Target, a WYL domain-containing protein from an Acidobacteriota bacterium: MVDAMELQSACDASLRFAIENKRLVCFLYNSKWRVAEPHDYGVKHGASRLLVYQVRGESSGIVRGWKLLDTAKIDQLAVLEATFRGTRGRPDQHHIHWDELFARVR

Starting binder, a nanobody (VHH): QVQLQESGGGLVEAGGSLRLSCLGSGLDLGKYVSGWFRQAPGKEREFVASIFGSDGRTNYADSVKGRFTISRDNAKNTVYLQMSSLKPEDTAVYYCAGLDESLNFVWGQGTQVTVSS

Folding the sequences together gives this model.
């Protein structure tokens, strides 16, 4: 079994805090600035990943919506004062299998 | 009314220096994140440097570390990019960007930097 602590993101504390307190985050991903709701954070397919709902900024595709991100590619992470309501809609949106779940928004 | 205006670009010889300025109007560059990006012809825009409003934390692309310095003057609502030891590969249009109070990213029109060998 892969040690989940060895796969934690460099921004681990900030992500846990933002998810726990329902805070929006701002970050750089693939040279694009984004503002998103952090929902699930953990290990999936051997890598540390973050499930977000992006609300502002840029994307190579549709801006607003669910994105599953590799936390190693998250740069310039800032936790904003602005908050969001929490989990979005039905529990089945969290059908993504996690090898290890570090945090999940309620 | 929300606007970013870059200045300070130009033609410079390799090894030279330039200072870019980014003046904010209608947004407070000291509140959230602001920074610099660049785009060379035929390439994707790439991150150069950023500065956070809350703590002044800075970060740089690996390609510019040790040569470029981002700074901010809150009284003038201006963000700067001091570029030193310039190389031909630094030739690009440099864009300022910042996050406004509505959480929208605002971009300037860009300033050309050309580094001759």
């Amino acid at each position: 079994m892969v040690d989940a602590m060895e796969l934690q993101s460099a921004c681990d504390a900030s992500l846990r805090f933002a998810i726990e307190n329902k805070r929006l985050v701002c970050f750089l991903y693939n040279s694009k600035w984004r503002v998103a709701e952090p929902h699930d954070y953990g290990v999936k397919h051997g890598a540390s990943r973050l499930l977000v709902y992006q609300v502002r900024g840029e994307s190579s595709g549709i801006v607003r919506g669910w994105k599953l991100l590799d936390t190693a590619k998250i740069d310039q992470l800032a936790v904003l004062e602005a908050t969001f309501r929490g989990t979005r809609g039905r529990p089945d949106q969290h059908h993504i299998h996690w090898d290890e779940l570090f945090a999940r928004v309620r | 009314q929300v606007q970013l205006q870059e200045s300070g670009g130009g033609l410079v010889e390799a090894g030279g220096s330039l200072r870019l300025s980014c003046l904010g109007s209608g947004l407070d560059l000291g509140k959230y994140v602001s920074g610099w990006f660049r785009q060379a012809p035929g390439k994707e825009r790439e991150f150069v440097a950023s500065i956070f409003g809350s703590d002044g934390r800075t970060n740089y692309a690996d390609s510019v570390k040790g040569r470029f310095t981002i700074s901010r003057d809150n009284a003038k609502n201006t963000v700067y990019l001091q570029m030193s030891s310039l190389k031909p590969e630094d030739t690009a249009v440099y864009y300022c960007a910042g996050l406004d109070e509505s959480l929208n990213f605002v971009w300037g029109q860009g300033t050309q930097v050309t580094v001759s060998s």

The site on the target comprised strand residues Leu24, Cys26, Leu28, Trp33, Val35 and Arg56, and loop residues Ser31, Gly57, Glu58, Gln76, Leu77, Ala78 and Leu80. The starting binder met it with all three CDRs and part of its framework. Numbering is sequential along each chain and follows no antibody scheme.

All structures and effects on binding here are computed estimates, not measurements. In each round, a script mutated the best binder so far, called the incumbent, and the variant was compared with it.

Round 1 introduced Tyr32Trp + Leu99Thr, and what came out was a large decline in predicted binding. Binder Tyr32 in CDR1 had rested against target Leu80, and Leu99 in CDR3 against target Val35. The variant could not be placed reliably on the target. A bulkier ring at 32 or a smaller, more polar residue at 99 might have disturbed these hydrophobic contacts, but the pair could not be separated.

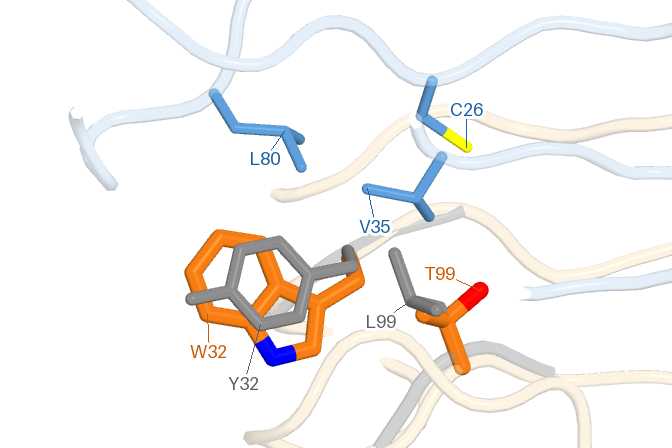
Tyr32Trp + Leu99Thr laid onto the earlier pose near target Cys26, Val35 and Leu80, with old side chains gray, new ones orange and target residues blue. In every panel, a dashed line is a polar contact in that particular model; only those that persist from model to model count as bonds in the text.

Round 2 set Leu103Glu against the incumbent, and it was predicted to be far worse. This CDR3 leucine had only grazed target Leu24, Val35, Arg56, Leu80 and Ala82, yet with glutamate there was no dependable pose. Those neighbors are mostly nonpolar, so the cost of shielding a carboxylate from water probably outweighed any attraction to Arg56.

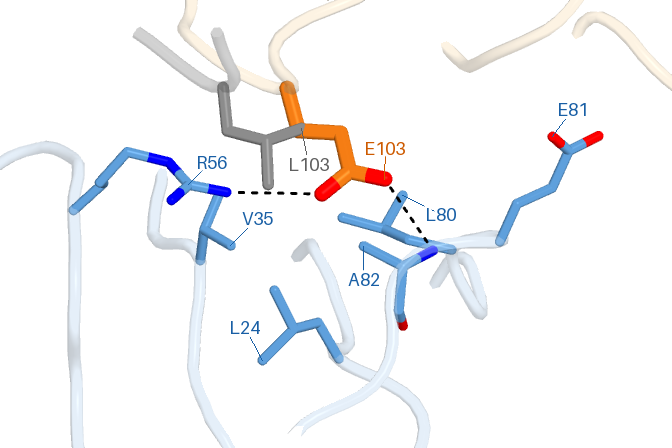
Leu103Glu with target Leu24, Val35, Arg56, Leu80, Glu81 and Ala82.

Round 3 tried Phe52Asp: a worse binder, by prediction. The CDR2 phenylalanine had lain against target Gln76 and Ala78, and the variant's placement was uncertain. A short, charged aspartate presumably could not replace the broad surface that the ring offered to this loop.

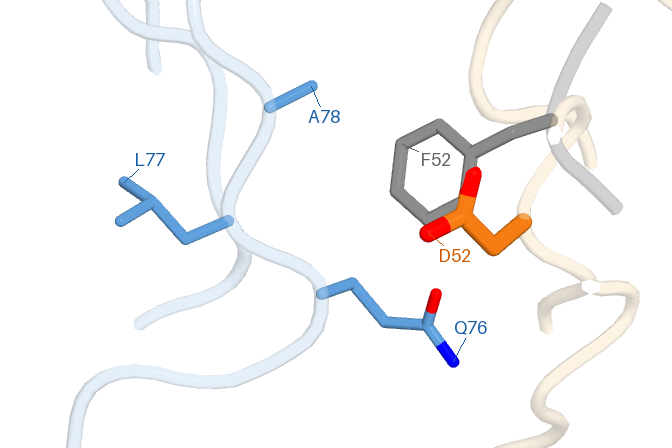
Phe52Asp beside target Gln76, Leu77 and Ala78.

Carrying Ser50Val + Asn59Thr in round 4, the binder formed a modelled interaction that roughly matched the incumbent's. In CDR2, Ser50 had touched target Trp33 and hydrogen-bonded to Gln76; valine kept only the Trp33 contact. Asn59 had bonded to target Asp75 and Gln76 and packed against the latter, whereas threonine kept just the Gln76 bond. Elsewhere, binder Arg57 lost its hydrogen bond to the target Leu77 backbone, and binder Leu99 reached target Leu80. The added packing may have offset the polar losses. Neither mutation was kept.

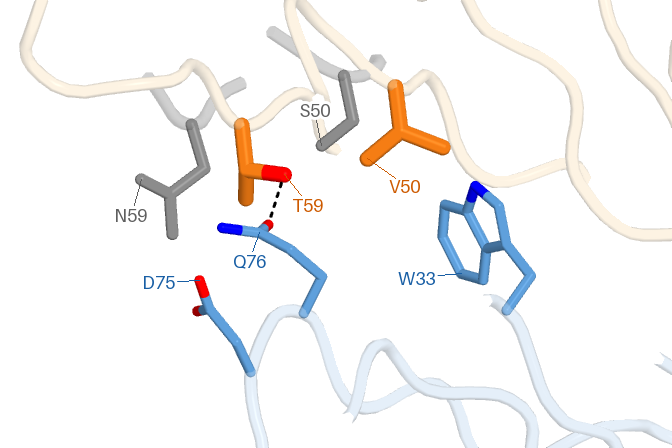
Ser50Val + Asn59Thr with target Trp33, Asp75 and Gln76.

In round 5, the Ser50Asp variant's predicted affinity sank below the incumbent's. Serine's contacts with target Trp33 and Gln76 gave way to a complex that could not be modelled with confidence. Since valine had been tolerated here alongside Asn59Thr, the likelier problem was a charge next to the tryptophan ring, more than the loss of the hydroxyl.

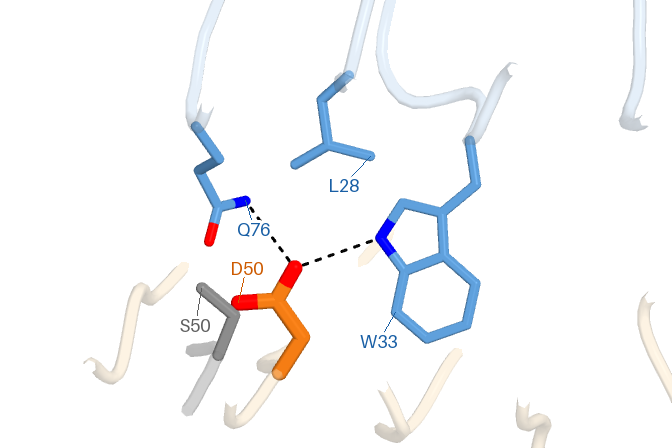
Ser50Asp among target Leu28, Trp33 and Gln76.

Round 6 brought in Val33Leu, with no real shift in predicted binding. Both residues at this CDR1 position leaned on the target's Trp33. Binder Phe47 also gained contact with that tryptophan, and binder Leu99 with target Leu80. There seemed to be room for a larger aliphatic side chain but no reward for it, and valine stayed.

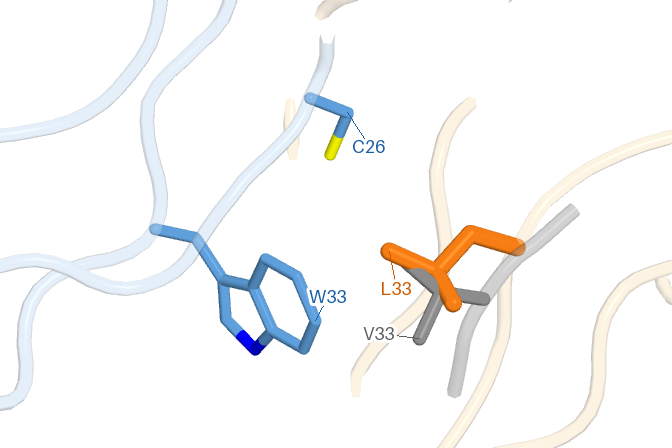
Binder Val33Leu next to target Cys26 and Trp33.

Round 7 compared Phe105Tyr with the incumbent, and the prediction was worse. In CDR3, Phe105 had nestled among target Cys26, Trp33, Arg34, Val35 and Gly57. Tyrosine held all of these except Cys26, while binder Phe52 slipped off target Gln76. The added hydroxyl may have fitted poorly in this snug spot and nudged the binder aside.

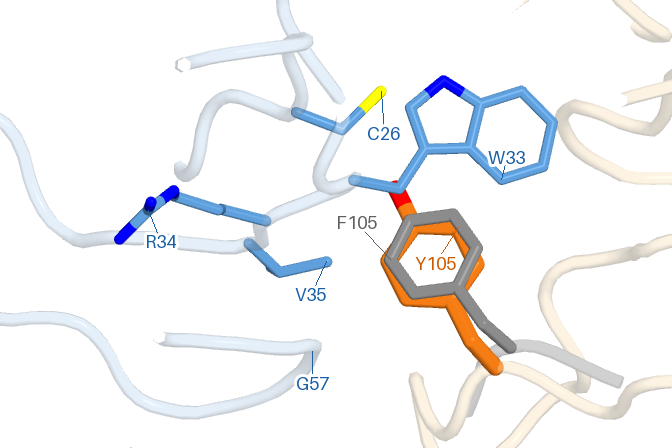
Phe105Tyr with target Cys26, Trp33, Arg34, Val35 and Gly57.

Round 8 tested Ser102Gly + Phe105Leu: a better binder in the model. Ser102 in CDR3 had scarcely reached target Arg56, whereas glycine hydrogen-bonded to it through the backbone. Leu105 stayed on target Trp33 and met Glu58, giving up phenylalanine's other contacts, and binder Asn59 lost its bond to target Gln76. A more flexible loop with a smaller hydrophobic residue may have settled more easily, though neither mutation could be credited alone. Evidently a design could improve without the Cys26 contact that Tyr105 had also lacked. This variant became the incumbent.

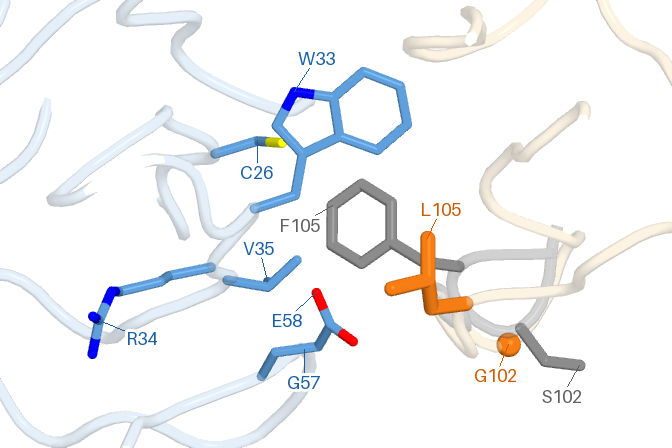
Ser102Gly + Phe105Leu with target Cys26, Trp33, Arg34, Val35, Gly57 and Glu58.

With Gly102Asp in round 9, the binder formed a far stronger predicted interaction than the incumbent did. The backbone hydrogen bond to target Arg56 persisted, and the backbone of framework Phe47 gained one to target Ser31. Aspartate made no salt bridge, so its own contacts did not explain the size of the gain. It may have steadied the loop or favored the arginine's positive charge from a distance. Asp102 was carried forward.

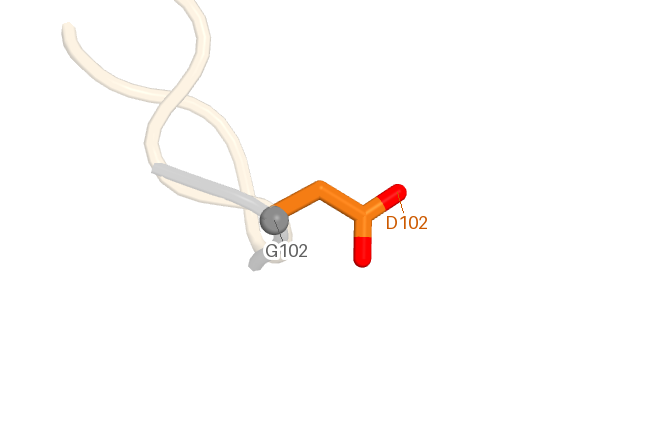
Gly102Asp, with no target residue close enough to be drawn.

In round 10, the Val33Ala variant's expected affinity fell far below the incumbent's. Alanine still touched target Trp33, but the bond from binder Phe47 to target Ser31 disappeared. Given that leucine had been tolerated earlier, the position probably needed at least valine's bulk to seat the tryptophan.

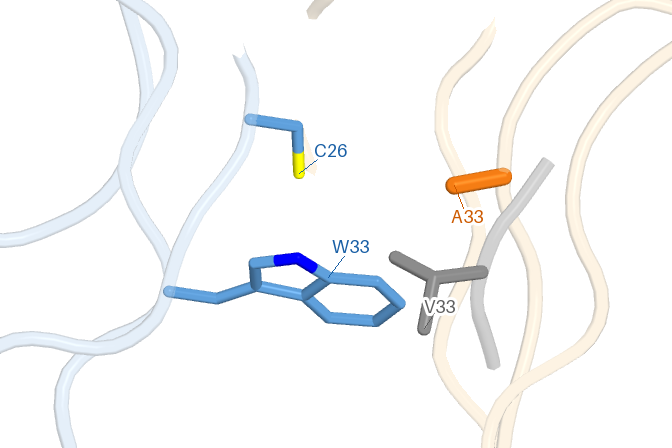
Binder Val33Ala next to target Cys26 and Trp33.

Round 11 introduced Tyr32Leu, and the result was a steep decline in predicted binding. Tyrosine had packed against target Leu80, which leucine only brushed. Hydrophobicity alone was apparently not enough, and the reach and flat shape of the ring probably mattered. Tryptophan had also fared badly here, although only in company with Leu99Thr.

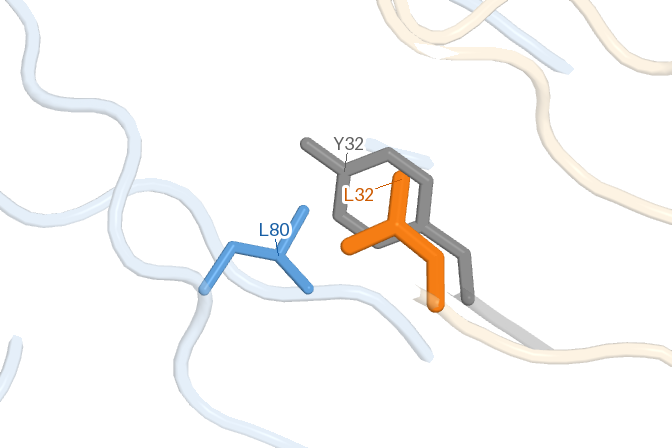
Tyr32Leu beside target Leu80.

Round 12 put Asn59Thr + Asp102Gln against the incumbent, and it was computed to be far worse. Thr59 kept asparagine's packing on target Gln76 and added a hydrogen bond to it, while Gln102 retained the backbone bond to target Arg56. However, binder Phe47 lost its bond to target Ser31, and binder Ser50 its bond to Gln76. Thr59 had been part of a neutral pair in round 4, so suspicion fell on the loss of aspartate, but that change was not tested alone.

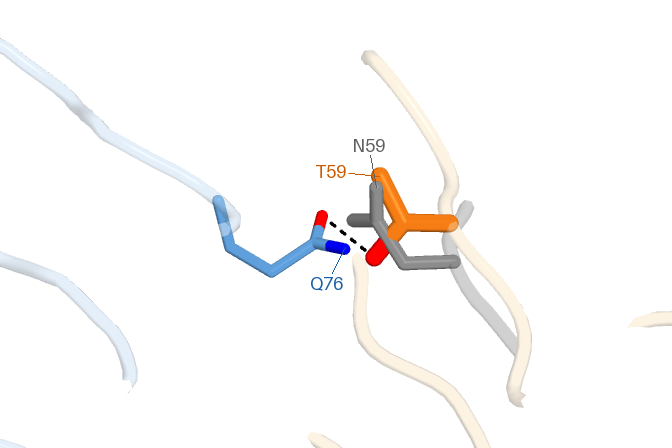
Asn59Thr, from the Asn59Thr + Asp102Gln variant, beside target Gln76.

Round 13 tried Asn59Phe: a better predicted binder. Asparagine had packed against target Gln76 without hydrogen-bonding to it in the incumbent, and phenylalanine packed against the same residue. No new partner accounted for the gain. The ring plausibly covered the glutamine more fully and spared the cost of burying an amide. The variant took over as incumbent.

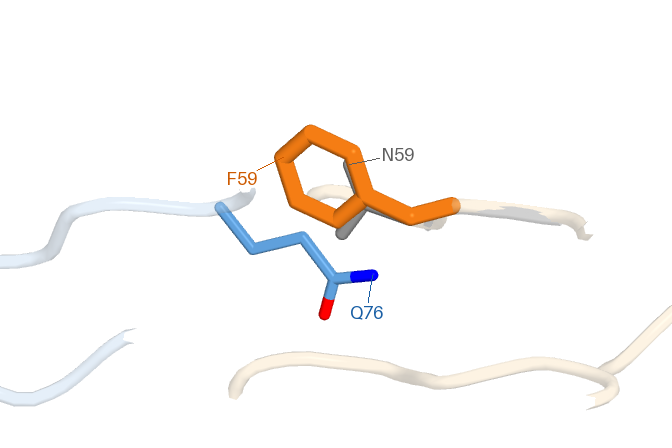
Asn59Phe beside target Gln76.

Carrying Glu101Asp in round 14, the binder formed an interaction predicted to be about equal to the incumbent's. Neither residue at this CDR3 position made lasting contact with the target. Shortening the side chain while keeping its charge understandably mattered little, and Glu101 remained.

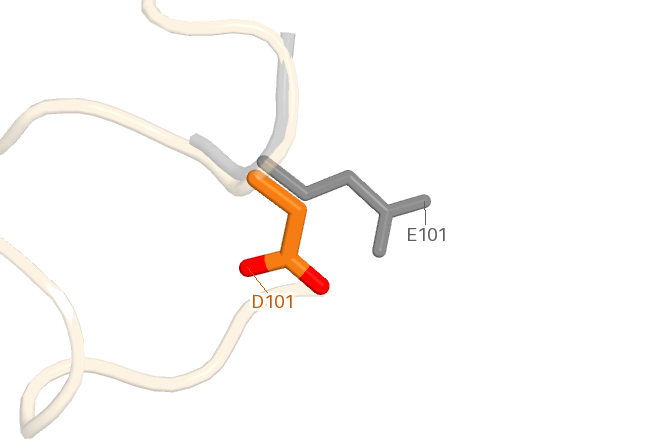
Glu101Asp, with no target residue near enough to be drawn.

In round 15, the modelled affinity of Ala97Leu + Gly98Arg dropped below the incumbent's. At the base of CDR3, Leu97 pressed on target Trp33 as alanine had, while Arg98 lost glycine's faint contact with it and found no steady partner. Binder Lys31 gained a salt bridge to target Glu81, binder Phe52 reached Trp33, and binder Phe37 moved from target Leu28 to Ser31. The backbone bonds from binder Phe47 to Ser31 and from binder Asp102 to target Arg56 both vanished. The extra bulk probably shifted the binder, with either mutation or both responsible.

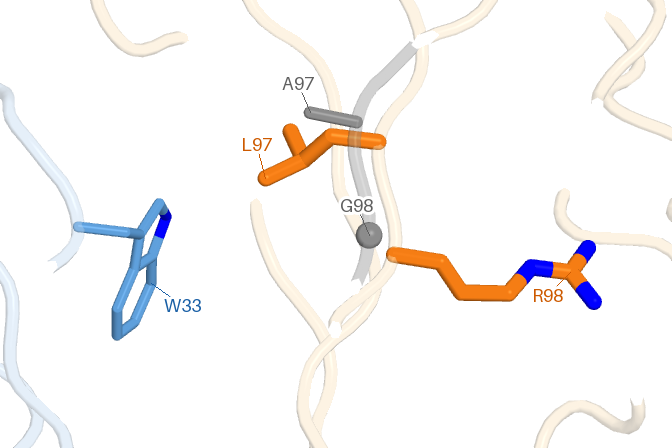
Ala97Leu + Gly98Arg near target Trp33.

Round 16 brought in Asn104Glu, which left predicted binding essentially unchanged. The CDR3 asparagine had hydrogen-bonded to target Arg56, and glutamate both lay against that arginine and formed a salt bridge with it. The price of stripping water from the charges may have cancelled their attraction. Asn104 was retained.

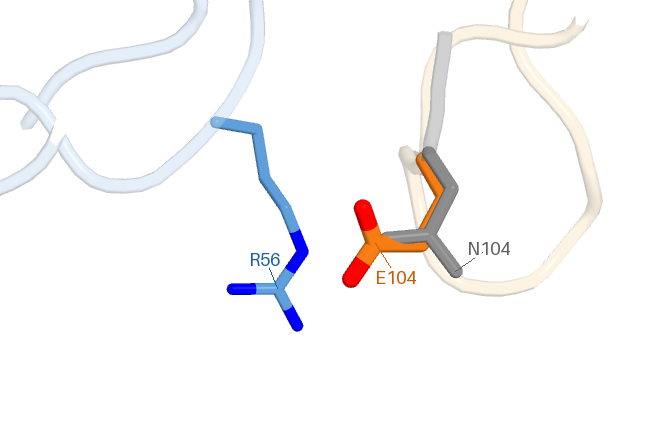
Asn104Glu with target Arg56.

Round 17 set Gly35Asp against the incumbent, and the prediction was far worse. This CDR1 glycine had been just within reach of target Trp33, and the aspartate variant yielded no trustworthy pose. Glycine probably left space for the tryptophan, into which aspartate forced both bulk and charge.

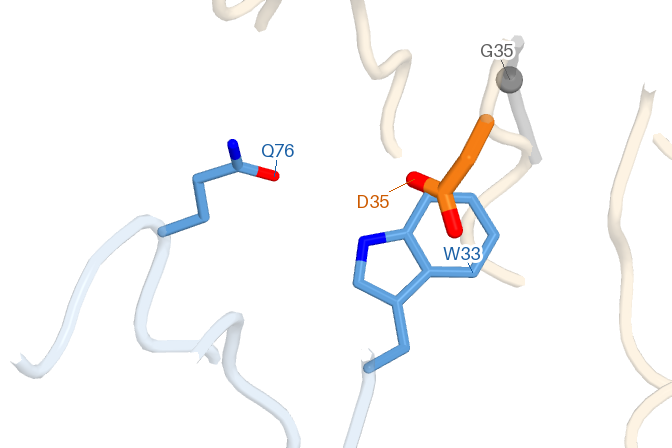
Gly35Asp laid onto the earlier pose near target Trp33 and Gln76.

The best design overall was the incumbent from round 13, which differed from the start by Asn59Phe + Ser102Asp + Phe105Leu. Its interface was modelled confidently, and its predicted binding was far better than the starting binder's.

Final binder: QVQLQESGGGLVEAGGSLRLSCLGSGLDLGKYVSGWFRQAPGKEREFVASIFGSDGRTFYADSVKGRFTISRDNAKNTVYLQMSSLKPEDTAVYYCAGLDEDLNLVWGQGTQVTVSS

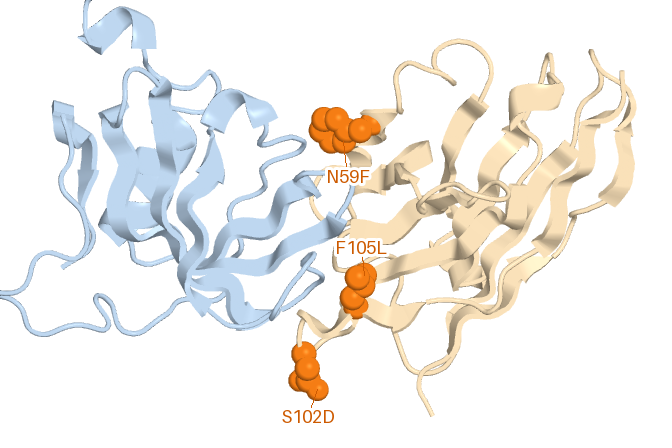
The whole final complex, with the target pale blue, the binder pale orange and the side chains that differ from the start as orange spheres.

Above all, the predictions favored an uncharged, closely fitted surround for target Trp33, supplied by binder Val33, Phe37, Ala97 and Leu105. Position 33 did well with valine or leucine but not alanine. Glycine was favored over aspartate at 35, and the small pair at 97 and 98 over a bulky one. Position 105 accepted phenylalanine, or leucine introduced together with a change at 102.

Around target Gln76, the models preferred aromatic cover from binder Phe47, Phe52 and Phe59, with a small neutral residue at 50. The hydrophobic patch at target Val35 and Leu80 was served by binder Leu99 and Leu103, and Tyr32 was best left alone.

Among polar contacts, the predictions favored binder Asp102, whose backbone bonded to target Arg56, with either asparagine or glutamate at 104. Binder Arg45 paired with target Glu58, though it was never varied. The backbone bond from binder Phe47 to target Ser31 came with the largest gain and was missing from several poorer variants, so it may mark a well-seated pose.

The changes to avoid, by these predictions, were acidic residues at binder positions 35, 50, 52 and 103, smaller side chains at 32 and 33, and tyrosine at 105. A new salt bridge or hydrogen bond was not in itself a sign of better predicted binding.